# Fitting an antibody to a charged helical face of Cro

The site on the Cro protein from Ruthgordonvirinae poses a problem of mixed chemistry. Its helices and loops present arginines and a lysine close to acidic groups, with a tyrosine and small nonpolar patches in between. A binder has to accommodate these charges while covering enough surface to repay the cost of displacing water.

The target sequence is: MQHGKPAILRVNQDAVRQGMKRKRIPNFDVLAERLSVSRATIYRTVTGSDTPNPAVLAGLHLWLGIPWTRLLVAEDPNVDTASERLAS

The starting antibody Fv is: VH: DVQLQESGPSLVKPSQTLSLTCSVTGDSFSDGSWSWIRKFPGNRLEYMGYVYGESKAVYNPSLKSRISITRDTSKNQYYLDLNSVTTEDTATYYCANDFPGYWGQGTLVTVSA VL: DIVLTQSPATLSVTPGNSVSLSCRASQSGNPVIHWYQQKSHESPRLLIKANTVRNSGIPSRFSGSGSGTDFTLSINSVETEDFGMYFCQQMGDKPDTFGGGTKLEIK

Residues are numbered sequentially along each chain, without an antibody numbering scheme. All structures and outcomes here come from computer prediction, with no experiment behind them.

At the outset, heavy-chain Tyr50 hydrogen-bonds to target Asp29, heavy-chain Tyr52 covers target Pro26 and Val30, and heavy-chain Phe99 rests against target Thr47. Light-chain Val32, His34, Ala50 and Met91 surround target Tyr43, while light-chain Asp96 forms a salt bridge with target Arg39.

## Round 1: heavy-chain p.Gly32Thr

This replacement comes out about level with the starting design in the prediction and is not kept. The glycine, in CDR-H1, grazes target Pro26 and Asn27, and the threonine grazes only Pro26. The antibody settles differently, gaining a hydrogen bond from heavy-chain Ser33 to target Asn27 but losing contact between light-chain Val53 and target Gly48. These changes may offset each other.

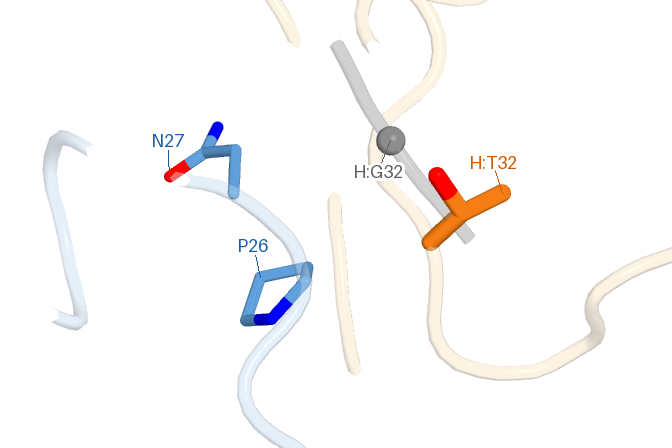
Heavy-chain p.Gly32Thr beside target Pro26 and Asn27, with the old side chain gray, the new one orange and target residues blue. Only one of the repeated predictions is pictured each time, with dashes for its possible hydrogen bonds; the text counts only contacts that most of the models share.

## Round 2: light-chain p.Gly92Ser

Serine comes out ahead in the prediction, giving a new running best. The CDR-L3 glycine has no consistent contact, and serine only brushes target Arg39 and Ala40. Light-chain Ala50 leaves target Tyr43, but the heavy chain gains: Asp31 pairs with target Lys21, Ser33 hydrogen-bonds to target Asn27, and Phe99 reaches target Met20. The benefit is probably indirect, perhaps from a less flexible loop.

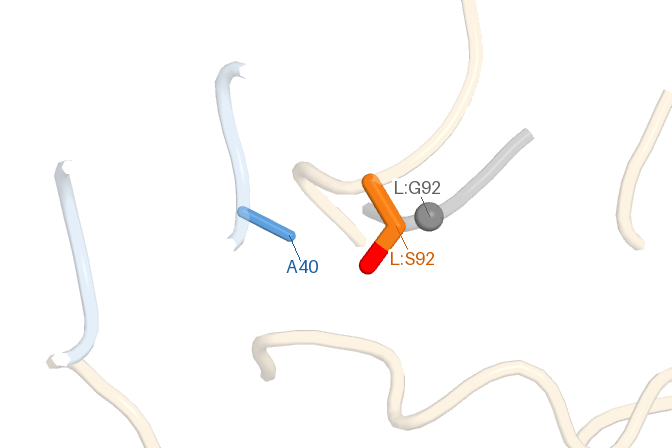
Light-chain p.Gly92Ser near target Ala40.

## Round 3: heavy-chain p.Tyr52Leu

The leucine variant falls behind the running best in the prediction and is dropped. In CDR-H2, tyrosine spans target Pro26 and Val30, whereas leucine meets Asp29 and Val30 in a shifted complex. Heavy-chain Lys56 finds target Glu33, but the salt bridge to target Lys21 goes, along with packing against target Asn27 and Arg17. Leucine seems a poor substitute for a flat ring against proline.

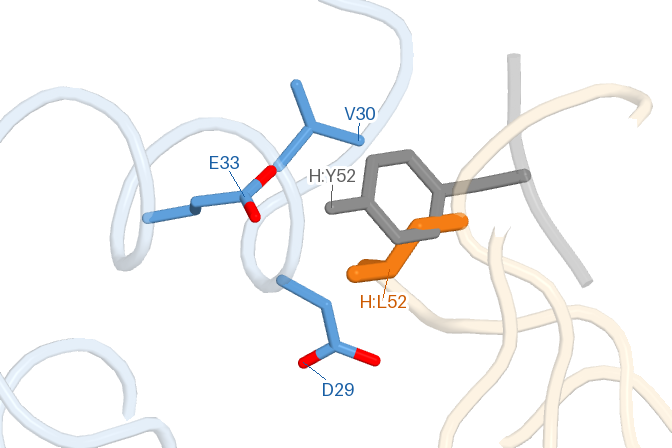
Heavy-chain p.Tyr52Leu with target Asp29, Val30 and Glu33, the old binder overlaid on the new pose.

## Round 4: heavy-chain p.Asp31Ser + light-chain p.Asp96Ser

Together these come out far behind in the prediction and are discarded. Heavy-chain Asp31 pairs with target Lys21 and light-chain Asp96 with target Arg39, and serine offers neither partner a countercharge. The variant cannot be placed reliably on Cro. Lost charge pairing is a plausible cause, though the share of each replacement is unknown.

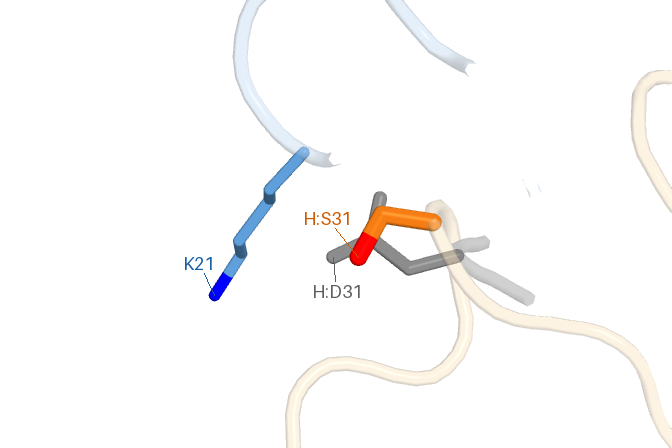
Heavy-chain p.Asp31Ser beside target Lys21.

## Round 5: light-chain p.Met91Trp

Tryptophan comes out behind in the prediction, so methionine stays. This CDR-L3 methionine lies against target Tyr43 and hydrogen-bonds through its backbone to target Arg39. With tryptophan, no dependable binding geometry emerges, which suggests that the rigid indole is too large for the space.

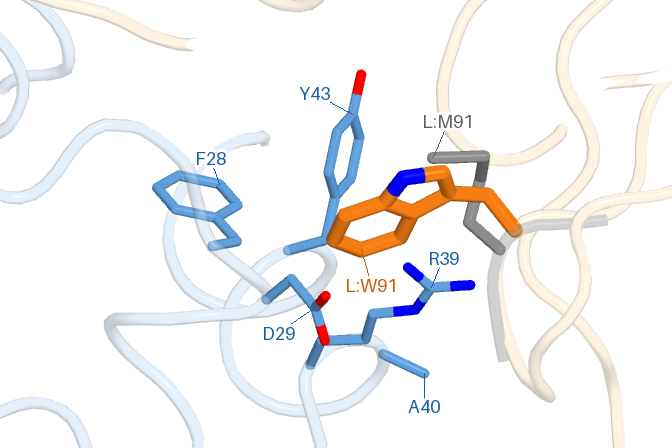
Light-chain p.Met91Trp among target Phe28, Asp29, Arg39, Ala40 and Tyr43.

## Round 6: light-chain p.Ala50Leu + p.Lys94Arg

The prediction puts this pair far behind, and neither is kept. In the running best, light-chain Ala50 in CDR-L2 touches target Thr47, and light-chain Lys94 in CDR-L3 pairs with target Asp29. The variant's position on Cro is uncertain. Leucine may crowd the threonine, or arginine may fit badly despite keeping the charge.

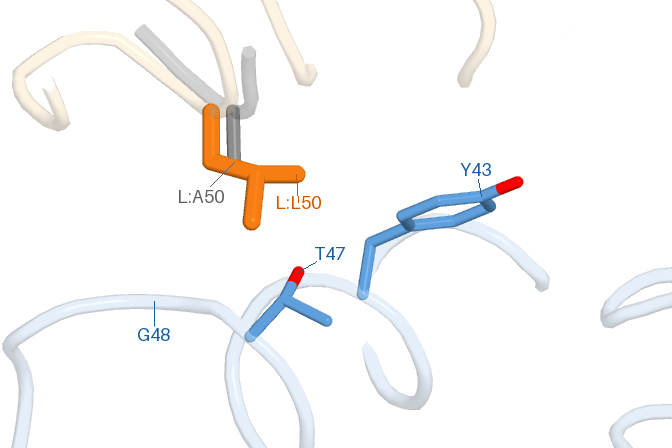
Light-chain p.Ala50Leu near target Tyr43, Thr47 and Gly48.

## Round 7: light-chain p.Met91Ile

Isoleucine comes out ahead in the prediction and enters the running best. Like methionine, it keeps the backbone hydrogen bond to target Arg39 and the packing against target Tyr43, so the contacts do not explain the gain. A compact, branched side chain may fill the space with less freedom to lose on binding.

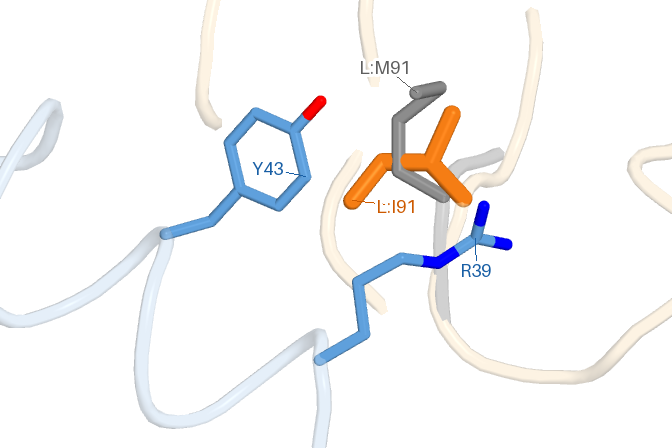
Light-chain p.Met91Ile with target Arg39 and Tyr43.

## Round 8: light-chain p.Pro31Phe + p.Asp96Gln

This combination lands behind in the prediction and is set aside. At light-chain position 31, in CDR-L1, proline and phenylalanine both just skim target Arg44. At light-chain position 96, the salt bridge to target Arg39 dwindles to a glancing contact from neutral glutamine. That is the likelier cause, although the replacements are not tested separately.

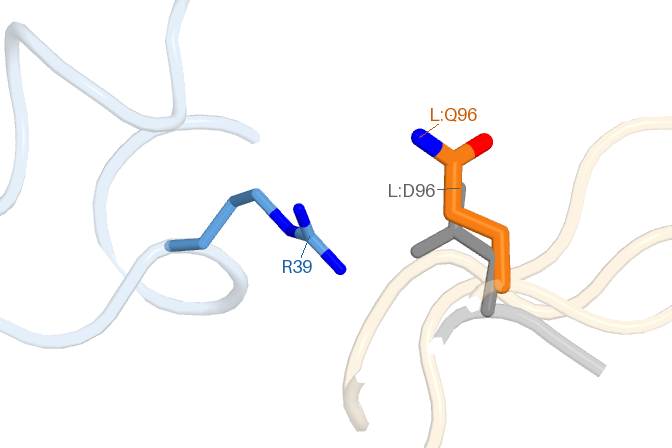
Light-chain p.Asp96Gln beside target Arg39.

## Round 9: heavy-chain p.Pro100Asp + light-chain p.Pro31Phe

Here the pair comes out ahead in the prediction, and both replacements are carried forward. The CDR-H3 proline has no regular partner, while aspartate forms a salt bridge with target Arg17. Light-chain Phe31 again only skims target Arg44. The new charge pair is the visible difference, but removing either proline could also alter a loop, so neither replacement can take sole credit.

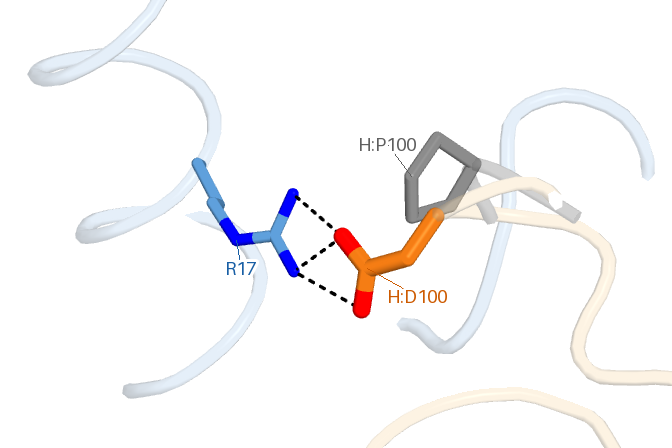
Heavy-chain p.Pro100Asp beside target Arg17.

## Round 10: heavy-chain p.Val58Lys

With lysine, the design comes out ahead in the prediction and becomes the running best. The CDR-H2 valine hardly reaches target Asp29, whereas the longer, positive lysine pairs with target Glu33. Around target Asn27, heavy-chain Tyr50 gains a hydrogen bond and Phe99 gains packing, while Ser33 loses some. That tyrosine also loses packing against target Asp29. Matching this acidic patch probably accounts for the improvement.

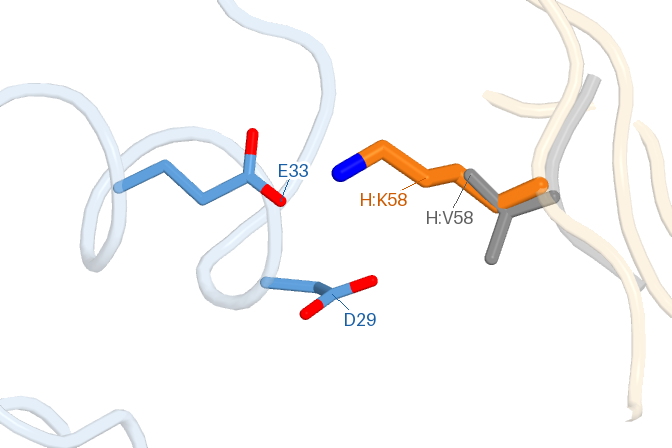
Heavy-chain p.Val58Lys with target Asp29 and Glu33.

## Round 11: heavy-chain p.Asp100Trp + light-chain p.Lys94Trp

The tryptophans leave the design behind in the prediction and are not retained. Heavy-chain Trp100 lies against target Arg17 and Lys21 in place of the Arg17 salt bridge. Light-chain Trp94 gives up the pairing with target Asp29 and merely brushes target Arg39. Heavy-chain Lys58 also leaves target Glu33 for contact with Asp29. The added aromatic surface apparently fails to repay these combined losses.

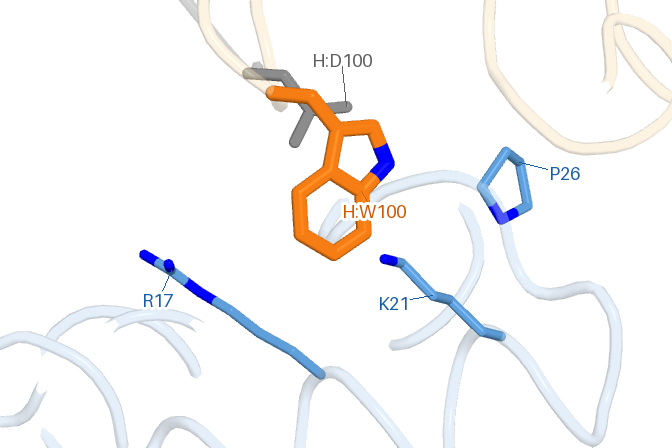
Heavy-chain p.Asp100Trp near target Arg17, Lys21 and Pro26.

## Round 12: light-chain p.Asp96Tyr

Tyrosine comes out far behind in the prediction, and aspartate remains. The tyrosine touches and hydrogen-bonds to target Arg39 but cannot form the salt bridge. Heavy-chain Ser33 also loses target Pro26, and heavy-chain Tyr50 loses target Asn27. This single replacement supports what the serine and glutamine variants suggest, that the position needs negative charge, though bulk may add to the cost here.

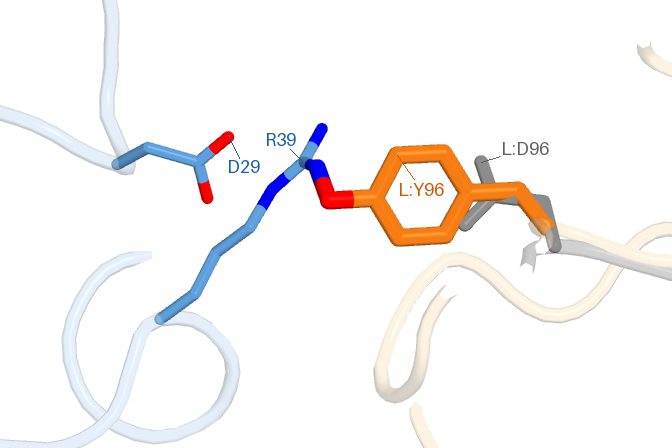
Light-chain p.Asp96Tyr with target Asp29 and Arg39, the old binder overlaid on the new pose.

## Round 13: light-chain p.Val32Pro + p.His34Tyr

These CDR-L1 replacements finish far behind in the prediction and are dropped. Valine contacts target Ala40, Tyr43 and Arg44, but proline misses Tyr43. The new tyrosine keeps histidine's contact with target Tyr43 and adds a hydrogen bond to target Thr47. As the antibody repositions, light-chain Asp93 bonds to the backbone of target Arg39, but light-chain Ile91 loses its bond to that residue. Heavy-chain contacts with target Pro26 and Asn27 also suffer. The new bonds seem unable to compensate for the disturbed fit.

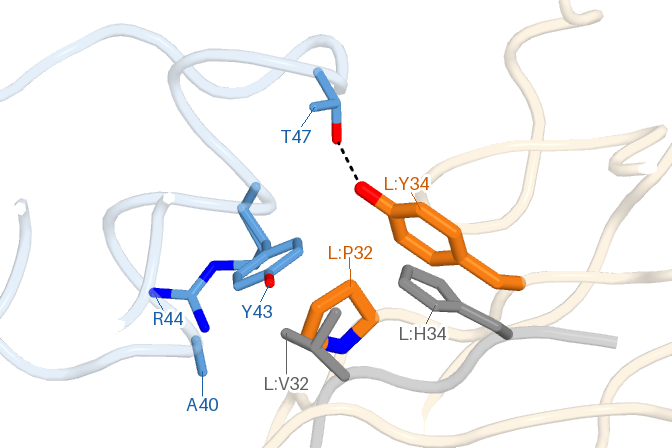
Light-chain p.Val32Pro + p.His34Tyr with target Ala40, Tyr43, Arg44 and Thr47.

## Round 14: heavy-chain p.Asp100Gln

Glutamine comes out roughly even in the prediction, leaving the running best unchanged. It makes no lasting contact, so the salt bridge to target Arg17 disappears, as does heavy-chain Phe99's packing against that arginine. The bridge therefore looks dispensable, and the gain in round 9 may owe more to losing a proline or to light-chain Phe31.

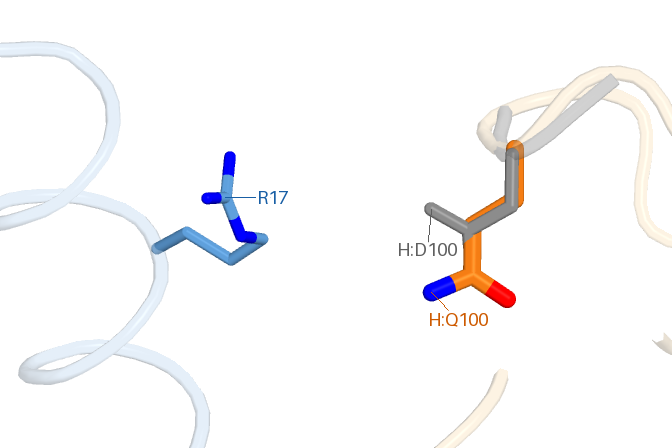
Heavy-chain p.Asp100Gln near target Arg17.

## Round 15: heavy-chain p.Tyr52Phe

The prediction places phenylalanine behind, so tyrosine is kept. Both rings cover target Pro26 and Val30. Elsewhere in the heavy chain, Ser33 gains packing against target Asn27, but Tyr50 loses its hydrogen bond there and Phe99 loses target Met20. The hydroxyl has no evident partner, yet it may help position its neighbors, since leucine also fares worse.

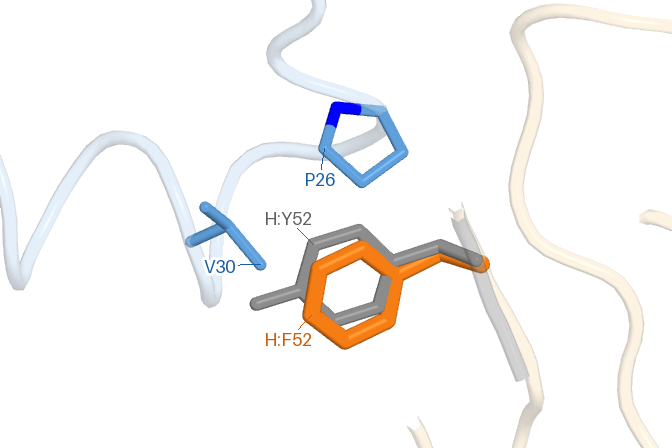
Heavy-chain p.Tyr52Phe against target Pro26 and Val30.

## Round 16: light-chain p.Ile91Met

Restoring methionine comes out behind in the prediction, and isoleucine stays. Contacts with target Arg39 and Tyr43 persist, while heavy-chain Tyr50 gains packing against target Asp29 and heavy-chain Phe99 loses target Asn27. These changes explain little, but the preference agrees with round 7.

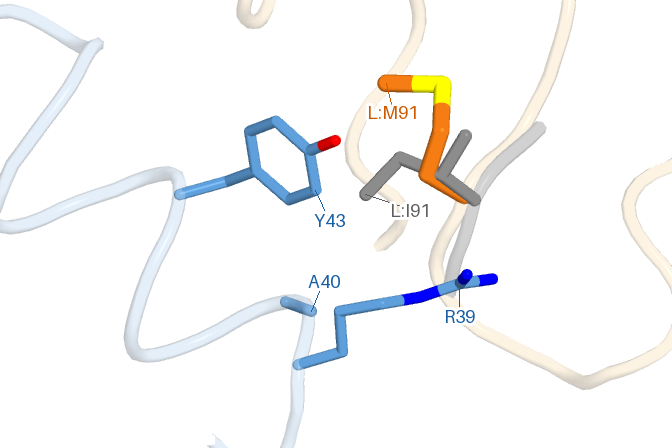
Light-chain p.Ile91Met with target Arg39, Ala40 and Tyr43.

## The resulting design

The best design is the one from round 10, carrying heavy-chain p.Val58Lys + p.Pro100Asp and light-chain p.Pro31Phe + p.Met91Ile + p.Gly92Ser. It comes out far ahead of the start in the prediction, with a confidently modelled interface.

Its sequence is: VH: DVQLQESGPSLVKPSQTLSLTCSVTGDSFSDGSWSWIRKFPGNRLEYMGYVYGESKAKYNPSLKSRISITRDTSKNQYYLDLNSVTTEDTATYYCANDFDGYWGQGTLVTVSA VL: DIVLTQSPATLSVTPGNSVSLSCRASQSGNFVIHWYQQKSHESPRLLIKANTVRNSGIPSRFSGSGSGTDFTLSINSVETEDFGMYFCQQISDKPDTFGGGTKLEIK

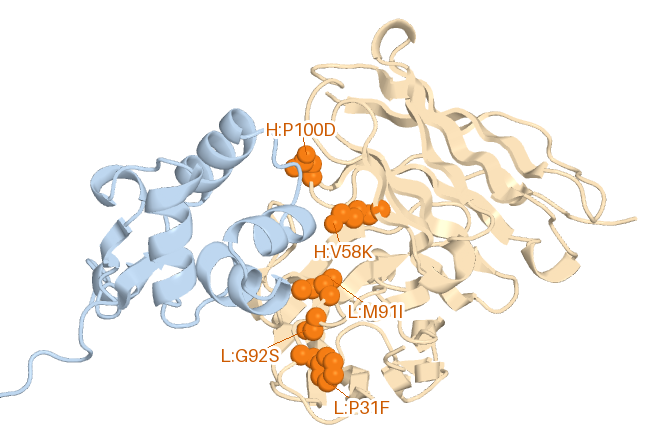
The final complex, with the target pale blue, the binder pale orange and side chains that differ from the start as orange spheres.

## What this target wants from a binder

The predictions favor well-placed countercharges, most clearly aspartate at light-chain 96 facing target Arg39 and lysine at heavy-chain 58 facing target Glu33. Heavy-chain Asp31 and light-chain Lys94 meet target Lys21 and Asp29, though neither is tested alone. Heavy-chain 100 accepts glutamine about as well as aspartate.

Around target Tyr43, the predictions favor compact isoleucine at light-chain 91, with serine beside it at 92 and light-chain Val32 and His34 left in place. Over target Pro26 and Val30, they prefer tyrosine at heavy-chain 52, while heavy-chain Tyr50 and Phe99 supply contacts around target Asn27. They disfavor neutralizing light-chain 96, putting tryptophan at light-chain 91, and trading established charge pairs for aromatic bulk.